The starting design is a 91-residue helical minibinder that lays its first and fourth helices against an antibiotic biosynthesis monooxygenase from Sphingomonadales. Every structure and outcome here comes from computational prediction, not from an assay.

Target sequence: MRDRVIAEFPVKAGKRDEFEATLRSALPDTRAFDGCRDIKVFYDEERNTFVLIEKWDSFAHYDKYIAWRMETGLGAMLDPLLEDGAAALKISRLKATDI

Starting design: DRIRRLLEEIYRFLKAARRRYKDKRQKKITEKLLKIVEAVLNEDFSGKEIKEAAERLHEIAEKAYEKHPEDDNIYFIYLLITAYKRAVDRQ

Folding the sequences together gives this model.
């Protein structure tokens, strides 16, 4: 529960509004996916990057979710929208510390 | 066709990863996978040949993931190839 998933989407210049619309369309299914607890969406203006901070019941639940997205065309959707294409998507699985 | 769509997604990610990789080792893995994927996409493969290609793709991807478990693109490619092999095996 204290662990986090961070997804970073560096969008192409001029694609911010289109990417935002894509997120608004896609996130209801994400939030309904088994094990999804919370998703907060942030925008980093300096990097033109959407940052999603996500809570999942486990990394295994997240892995099942991202596999489903990949199998249903996430790469094709992201490739025209992300700076340097779909491979620019960055996912960090962050374990909580006691600090 | 779900099976062909999966292979096309694998192709997309492989090309994107090839473009980004600087390390020769990961680039070579990507090229090896691309050769197989391109053959299946562009040639008339029998069902048996497709199953053999799917198994070979999975072997390469699994070894790559074992060596580079923190590499996001190798991880995504491995997930897609695993789904592709499962879909091919169910035919």
């Amino acid at each position: 529960m204290r662990d986090r998933v961070i997804a970073e989407f560096p969008v192409k210049a001029g694609k911010r509004d289109e990417f935002e619309a894509t997120l608004r369309s896609a996130l209801p299914d994400t939030r309904a996916f088994d094990g999804c607890r919370d998703i907060k969406v942030f925008y980093d203006e300096e990097r033109n990057t959407f940052v999603l901070i996500e809570k999942w019941d486990s990394f295994a639940h997240y892995d099942k979710y991202i596999a489903w997205r990949m199998e249903t065309g996430l790469g094709a959707m992201l490739d025209p929208l992300l700076e340097d294409g779909a491979a620019a998507l960055k996912i960090s699985r962050l374990k909580a510390t006691d600090i | 066709d779900r099976i062909r769509r999966l292979l096309e997604e694998i192709y997309r990610f492989l090309k994107a990863a090839r473009r980004r990789y600087k390390d020769k080792r990961q680039k070579k893995i990507t090229e090896k996978l691309l050769k197989i994927v391109e053959a299946v996409l562009n040639e008339d493969f029998s069902g048996k040949e497709i199953k053999e290609a799917a198994e070979r793709l999975h072997e390469i991807a699994e070894k790559a993931y074992e060596k580079h478990p923190e590499d996001d693109n190798i991880y995504f490619i491995y997930l897609l190839i695993t789904a592709y092999k499962r879909a091919v095996d169910r035919q």

On the binder's fourth helix, Phe76 rests on target Met70, Leu89 and Ile91, Leu79 and Leu80 extend the hydrophobic contact, and Tyr75 hydrogen-bonds to target Asp63 and Arg93. The first helix brings Phe13 against target Met70, Gly75 and Ala86. Binder Arg2 and Arg20 form salt bridges with target Glu71 and Asp84, respectively. Each trial is built on and compared with the best design so far, called the reference.

## Trial 1: positions 46, 73 and 76

Ser46Arg + Asn73His + Phe76Leu gives a predicted gain and becomes the reference. Where Asn73 only rested against target Ala87, histidine hydrogen-bonds to its backbone. The smaller Leu76 keeps target Met70 and Ile91 but releases Leu89, while loop position 46 has no lasting contact. Binder Arg12 also picks up a salt bridge to target Asp79. The new polar contacts may help, but no single replacement can be credited.

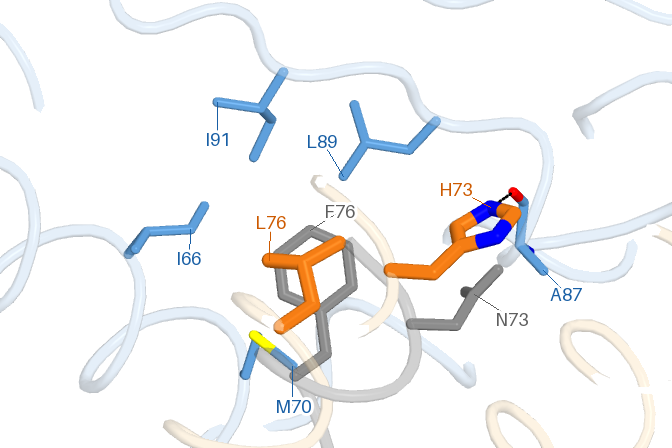
Phe76Leu and Asn73His, with old side chains gray, new ones orange, and target Ile66, Met70, Ala87, Leu89 and Ile91 blue. In every panel, a dashed line is a polar contact in that particular model; the text follows the consensus of the predictions, so the two can differ.

## Trial 2: position 72

With Asp72Gln, predicted binding is stronger, and the replacement is kept. On the fourth helix, aspartate hydrogen-bonded to the backbone of target Ile91; glutamine bonds to that of Leu89 and still lies against Lys90. A longer, neutral amide plausibly suits exposed backbone because it can both donate and accept hydrogen bonds.

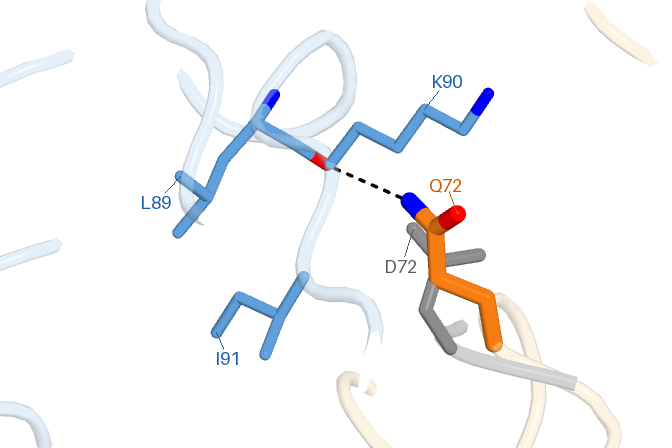
Asp72Gln beside target Leu89, Lys90 and Ile91.

## Trial 3: positions 16 and 75

Ala16Gln + Tyr75Phe brings a large predicted loss, so the reference stands. Gln16 reaches from the first helix to hydrogen-bond with target Asp79 and the backbone of Ala86 and Ala87. Phe75, lacking the hydroxyl, loses the bond to target Asp63 and slips off Ile91 and Arg93. That may outweigh the new bonds, or glutamine may itself fit poorly.

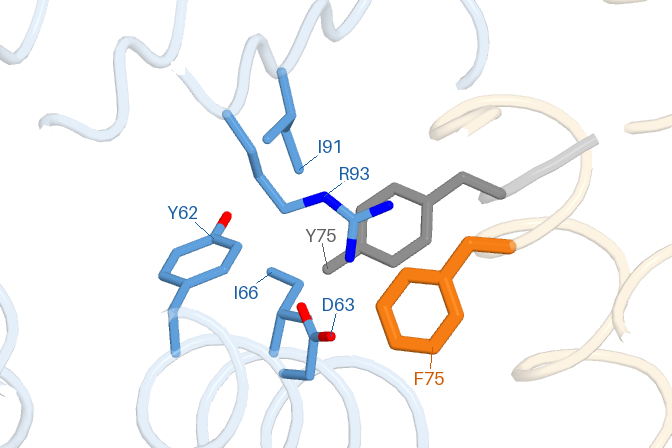
Tyr75Phe among target Tyr62, Asp63, Ile66, Ile91 and Arg93.

## Trial 4: positions 9, 16 and 75

Glu9Asp + Ala16Gln + Tyr75Arg is less likely to bind, by the model, and is dropped. Gln16 makes the same hydrogen bonds as in the previous trial, but the shorter Asp9 loses the bond to the backbone of target Ala76. Arg75 trades target Asp63 for the backbone of Ile91 and puts a positive charge beside Arg93. Lost reach and repulsion could both contribute.

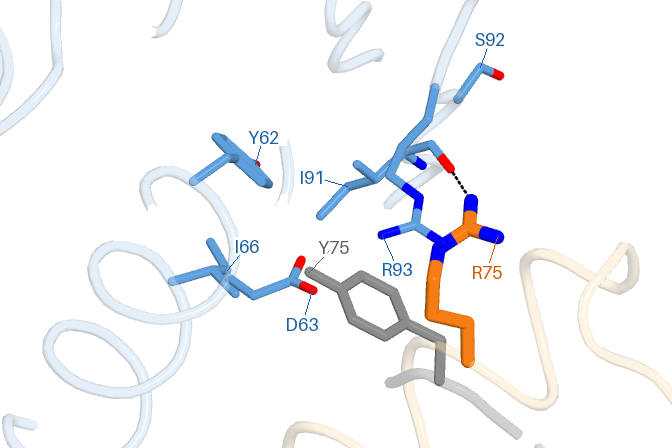
Tyr75Arg near target Asp63, Ile91, Ser92 and Arg93.

## Trial 5: positions 2 and 58

Arg2Lys + His58Tyr strengthens predicted binding, and both replacements carry forward. Arg2, at the start of the first helix, only grazes target Glu71 in the reference; lysine settles against it and restores the salt bridge. Position 58, on the third helix, has no stable contact either way, so the bridge is the more visible explanation, though it is not tested alone.

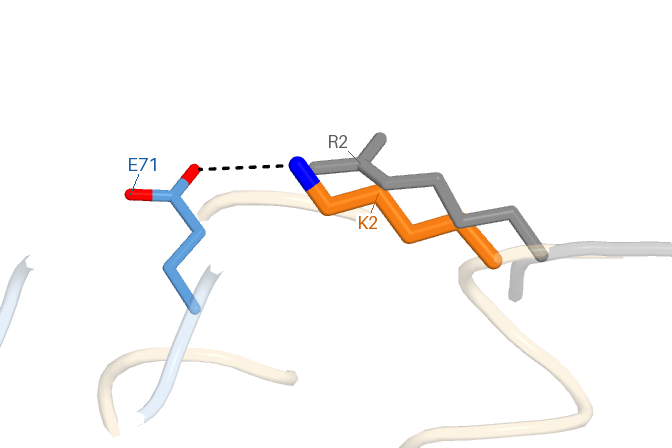
Arg2Lys next to target Glu71.

## Trial 6: positions 75 and 79

Predicted binding is much weaker with Tyr75Arg + Leu79Tyr, which is discarded. Arg75 again gives up target Asp63 and sits by the like-charged Arg93. Tyr79 takes over hydrogen bonding to target Asp63 and keeps Ile66, but loses leucine's contact with Ala67. Supplying that bond from the next helical turn apparently does not compensate.

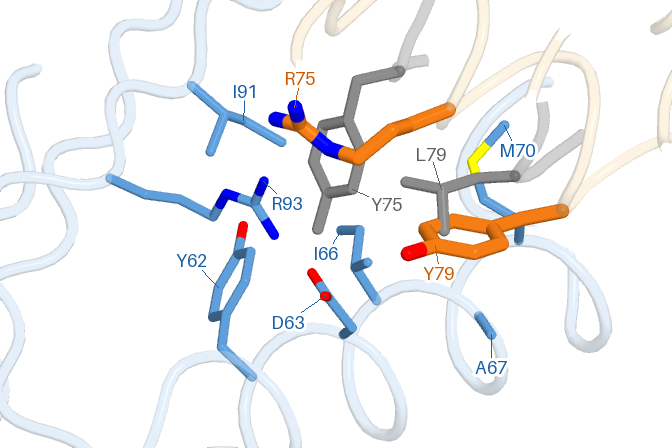
Leu79Tyr and Tyr75Arg facing target Asp63, Ile66, Ala67 and Arg93.

## Trial 7: position 18

Arg18His produces a predicted loss and is not kept. Neither side chain holds onto the target from this first-helix position. Elsewhere, binder Leu76 leaves target Leu89 and Ile91, while binder Phe13 gains target Met70 and Gly75. No direct contact explains the result.

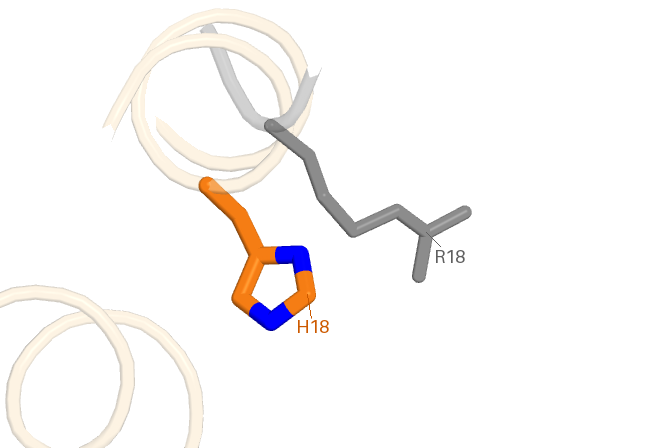
Arg18His, with no target residue near enough to draw.

## Trial 8: positions 2, 79 and 83

Lys2Phe + Leu79Phe + Ala83Glu is far less likely to bind, by the model, and is rejected. The variant cannot be placed reliably, so only the old contacts offer clues. Phe2 cannot maintain the salt bridge to target Glu71, and Phe79 adds bulk where leucine met target Ile66 and Ala67. Glu83 puts an acid where alanine touched target Met70 and the acidic Glu71. Any of these could hurt.

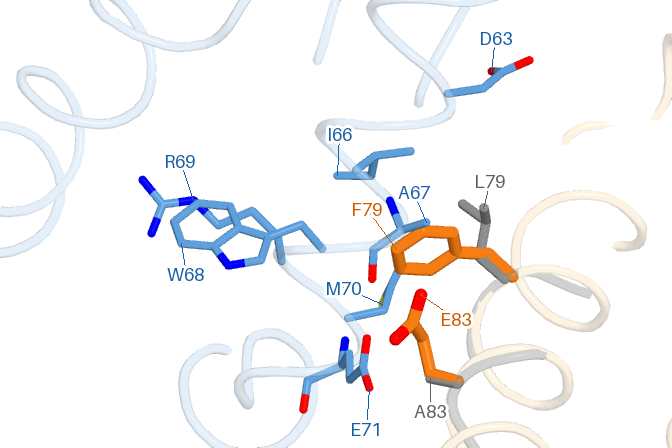
Leu79Phe and Ala83Glu, laid onto the earlier design's pose, near target Ile66, Ala67, Met70 and Glu71.

## Trial 9: positions 13, 69 and 90

A large predicted loss follows Phe13Ser + Pro69Glu + Arg90Lys, leaving the reference unchanged. Ser13 abandons the ring's contact with target Ala86 and Ala87, and Glu69 lacks the backbone hydrogen bond that the loop proline made to target Arg93. Binder Arg20 also loses its salt bridge to target Asp84. A new bridge from Lys90 to target Glu71 seems too little in return.

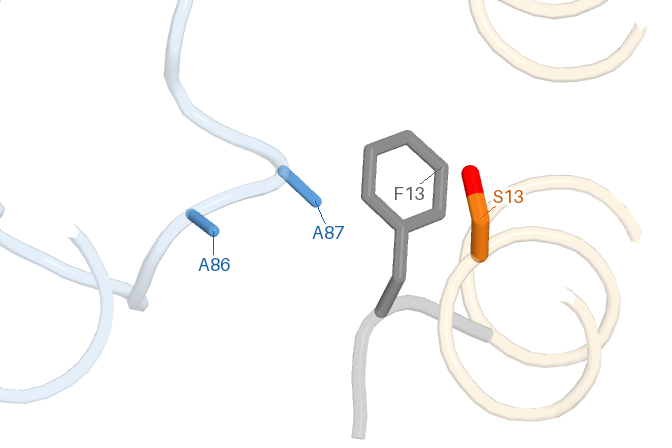
Phe13Ser opposite target Ala86 and Ala87.

## Trial 10: positions 75 and 90

Tyr75Arg + Arg90Ala sharply weakens predicted binding and is set aside. Arg75 only brushes the target strand from Ile91 to Arg93, with no bond to Asp63, and binder Tyr65 and Pro69 lose their hydrogen bonds to target Arg93. Arg90 had only a marginal contact with target Glu71, which makes position 75 the likelier cause.

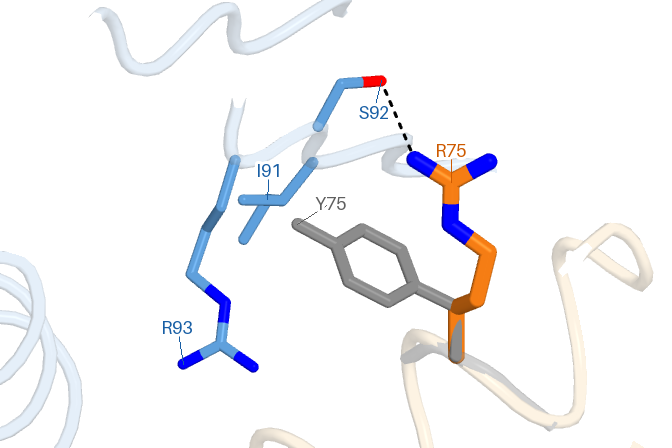
Tyr75Arg, with the old binder laid onto the new pose, beside target Ile91, Ser92 and Arg93.

## Trial 11: position 13

With Phe13Tyr, predicted binding is weaker, so phenylalanine stays. Both rings lie on target Ala86 and Ala87, and the contacts give no clear reason. The hydroxyl may be costly to place against these nonpolar side chains without a hydrogen-bond partner.

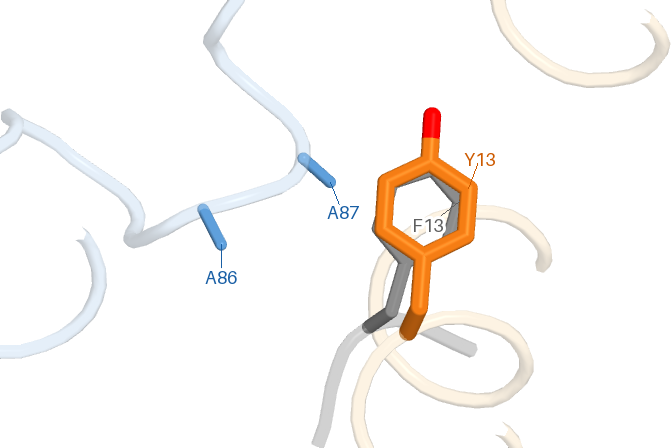
Phe13Tyr against target Ala86 and Ala87.

## Trial 12: position 72

Gln72Leu causes a large predicted loss and is discarded. In the present reference, glutamine hydrogen-bonds to the backbone of target Ile91. Leucine touches target Lys90 and Ile91, but its side chain cannot make that bond, and the first helix's contacts shift too. This strand appears to need a polar partner.

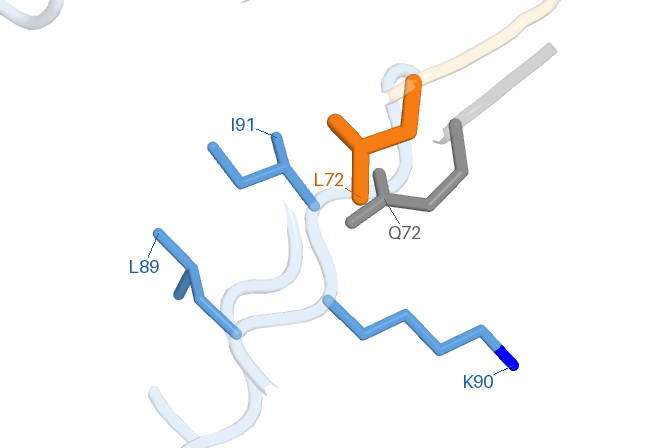
Gln72Leu alongside target Leu89, Lys90 and Ile91.

## Trial 13: positions 72 and 79

By the model, Gln72Leu + Leu79Ile is much less likely to bind, and neither replacement is kept. No trustworthy bound arrangement emerges. Beta-branched isoleucine might fit target Ile66 and Ala67 less well than leucine, but Gln72Leu is already damaging alone, so isoleucine's share is unknown.

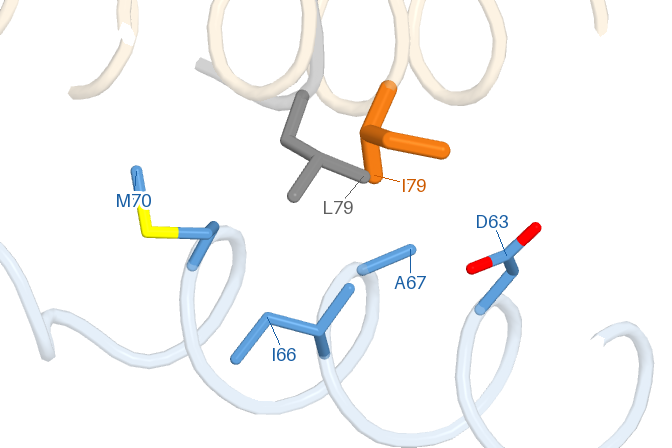
Leu79Ile near target Asp63, Ile66, Ala67 and Met70.

## Trial 14: position 75

Tyr75Met makes predicted binding far weaker, and the reference holds. Methionine retains target Ile91 but loses both the hydrogen bond to Asp63 and the contact with Arg93. A flexible hydrophobic chain seems a poor substitute for a flat ring with a polar tip.

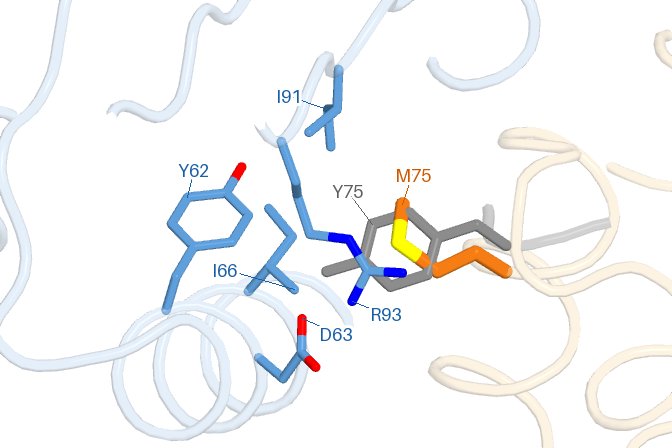
Tyr75Met amid target Tyr62, Asp63, Ile66, Ile91 and Arg93.

## Trial 15: position 75

Tyr75Phe alone is a predicted loss and is not adopted. The ring lies against target Asp63, Ile66, Ile91 and Arg93, but the hydrogen bond to Asp63 is gone. The loss is milder than with methionine, suggesting that ring and hydroxyl each contribute.

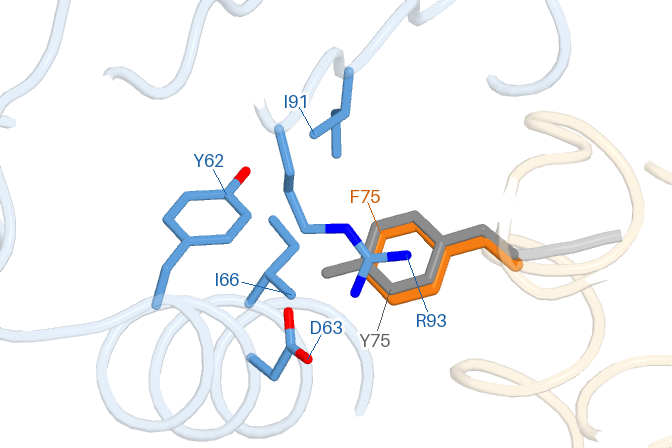
Tyr75Phe with target Tyr62, Asp63, Ile66, Ile91 and Arg93.

## Trial 16: positions 43 and 79

Glu43Lys + Leu79Pro is more likely to bind, by the model, and becomes the reference. Pro79 keeps target Ala67 but releases Ile66, and loop position 43 makes no persistent contact. Elsewhere, binder Phe13 gains target Met70, binder Ala16 meets target Asp84, and binder Arg20 bonds to the backbone of target Ala87, although binder Glu9 and Tyr65 lose contacts. Proline usually strains a helix; here its compactness may let the binder reseat, but its effect is not separated from that of Lys43.

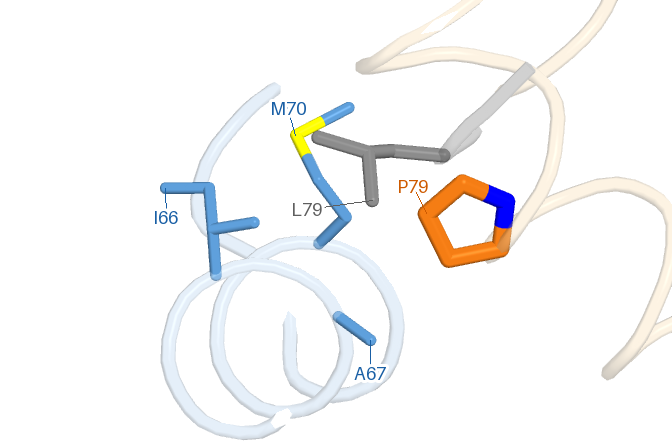
Leu79Pro facing target Ile66, Ala67 and Met70.

## Trial 17: positions 17 and 79

Ala17Val + Pro79Tyr gives a large predicted loss and is dropped. Position 17 only skims target Ala87 with either side chain. Tyr79 keeps target Ala67, adds Ile66 and hydrogen-bonds to Asp63. However, binder Arg12, Phe13 and Ala16 lose contacts with target Asp79, Ala87 and Asp84, respectively. The added bulk may unsettle the first helix.

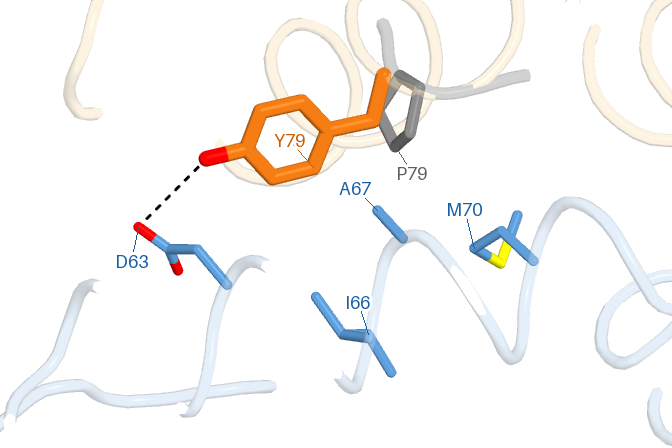
Pro79Tyr beside target Asp63, Ile66, Ala67 and Met70.

## Trial 18: positions 42 and 90

Asn42Glu + Arg90Ala leaves predicted binding essentially unchanged, and the reference is retained. These positions, on the second and fourth helices, have no lasting target contact before or after. The result fits the inference that Tyr75Arg drove the loss in trial 10.

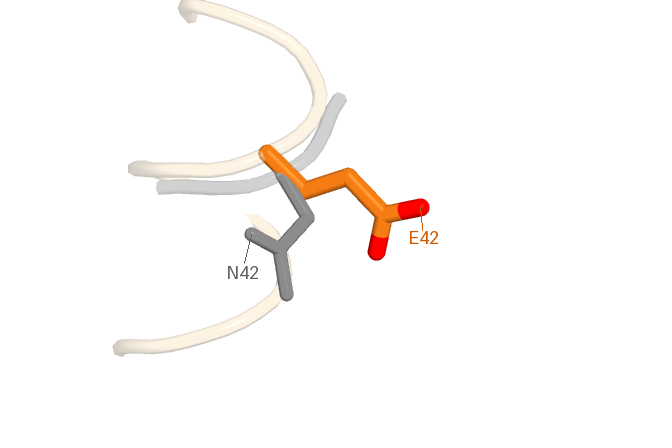
Asn42Glu, with no target residue close enough to show.

## The best design and what the predictions favor

The best design comes from trial 16: DKIRRLLEEIYRFLKAARRRYKDKRQKKITEKLLKIVEAVLNKDFRGKEIKEAAERLYEIAEKAYEKHPEDQHIYLIYPLITAYKRAVDRQ

It carries Arg2Lys + Glu43Lys + Ser46Arg + His58Tyr + Asp72Gln + Asn73His + Phe76Leu + Leu79Pro. Its predicted binding is far stronger than the starting design's, and its interface is modelled with confidence.

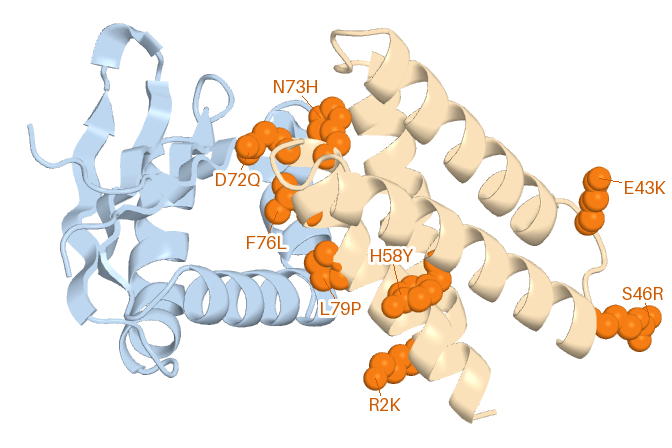
The whole final complex, with the target pale blue, the binder pale orange and side chains that differ from the start as orange spheres.

The predictions favor a hydrophobic center surrounded by well-placed polar groups. Single replacements give the clearest preferences. Binder position 75 favors tyrosine, with its ring on target Ile91 and Arg93 and its hydroxyl on Asp63. Binder position 72 favors glutamine, bonded to the target backbone around Ile91, and position 13 favors phenylalanine over target Ala86 and Ala87.

Other preferences rest on combined replacements or the final structure. Binder Leu76 and Leu80 cover target Met70, while compact Pro79 and Ala83 fit against the target helix at Ala67 and Glu71. Binder His73 and Arg20 bond to the backbone of target Ala87. Positive side chains meet the target's acids: binder Arg12 pairs with Asp79, Arg19 and Arg20 with Asp84, and Arg86 with Glu71.

The predictions argue against leucine at 72, an added hydroxyl at 13, and removing the ring or hydroxyl at 75. They also disfavor, in the combinations tried, serine at 13, an aromatic ring at 79, an acid at 83, and arginine at 75, where its charge faces target Arg93.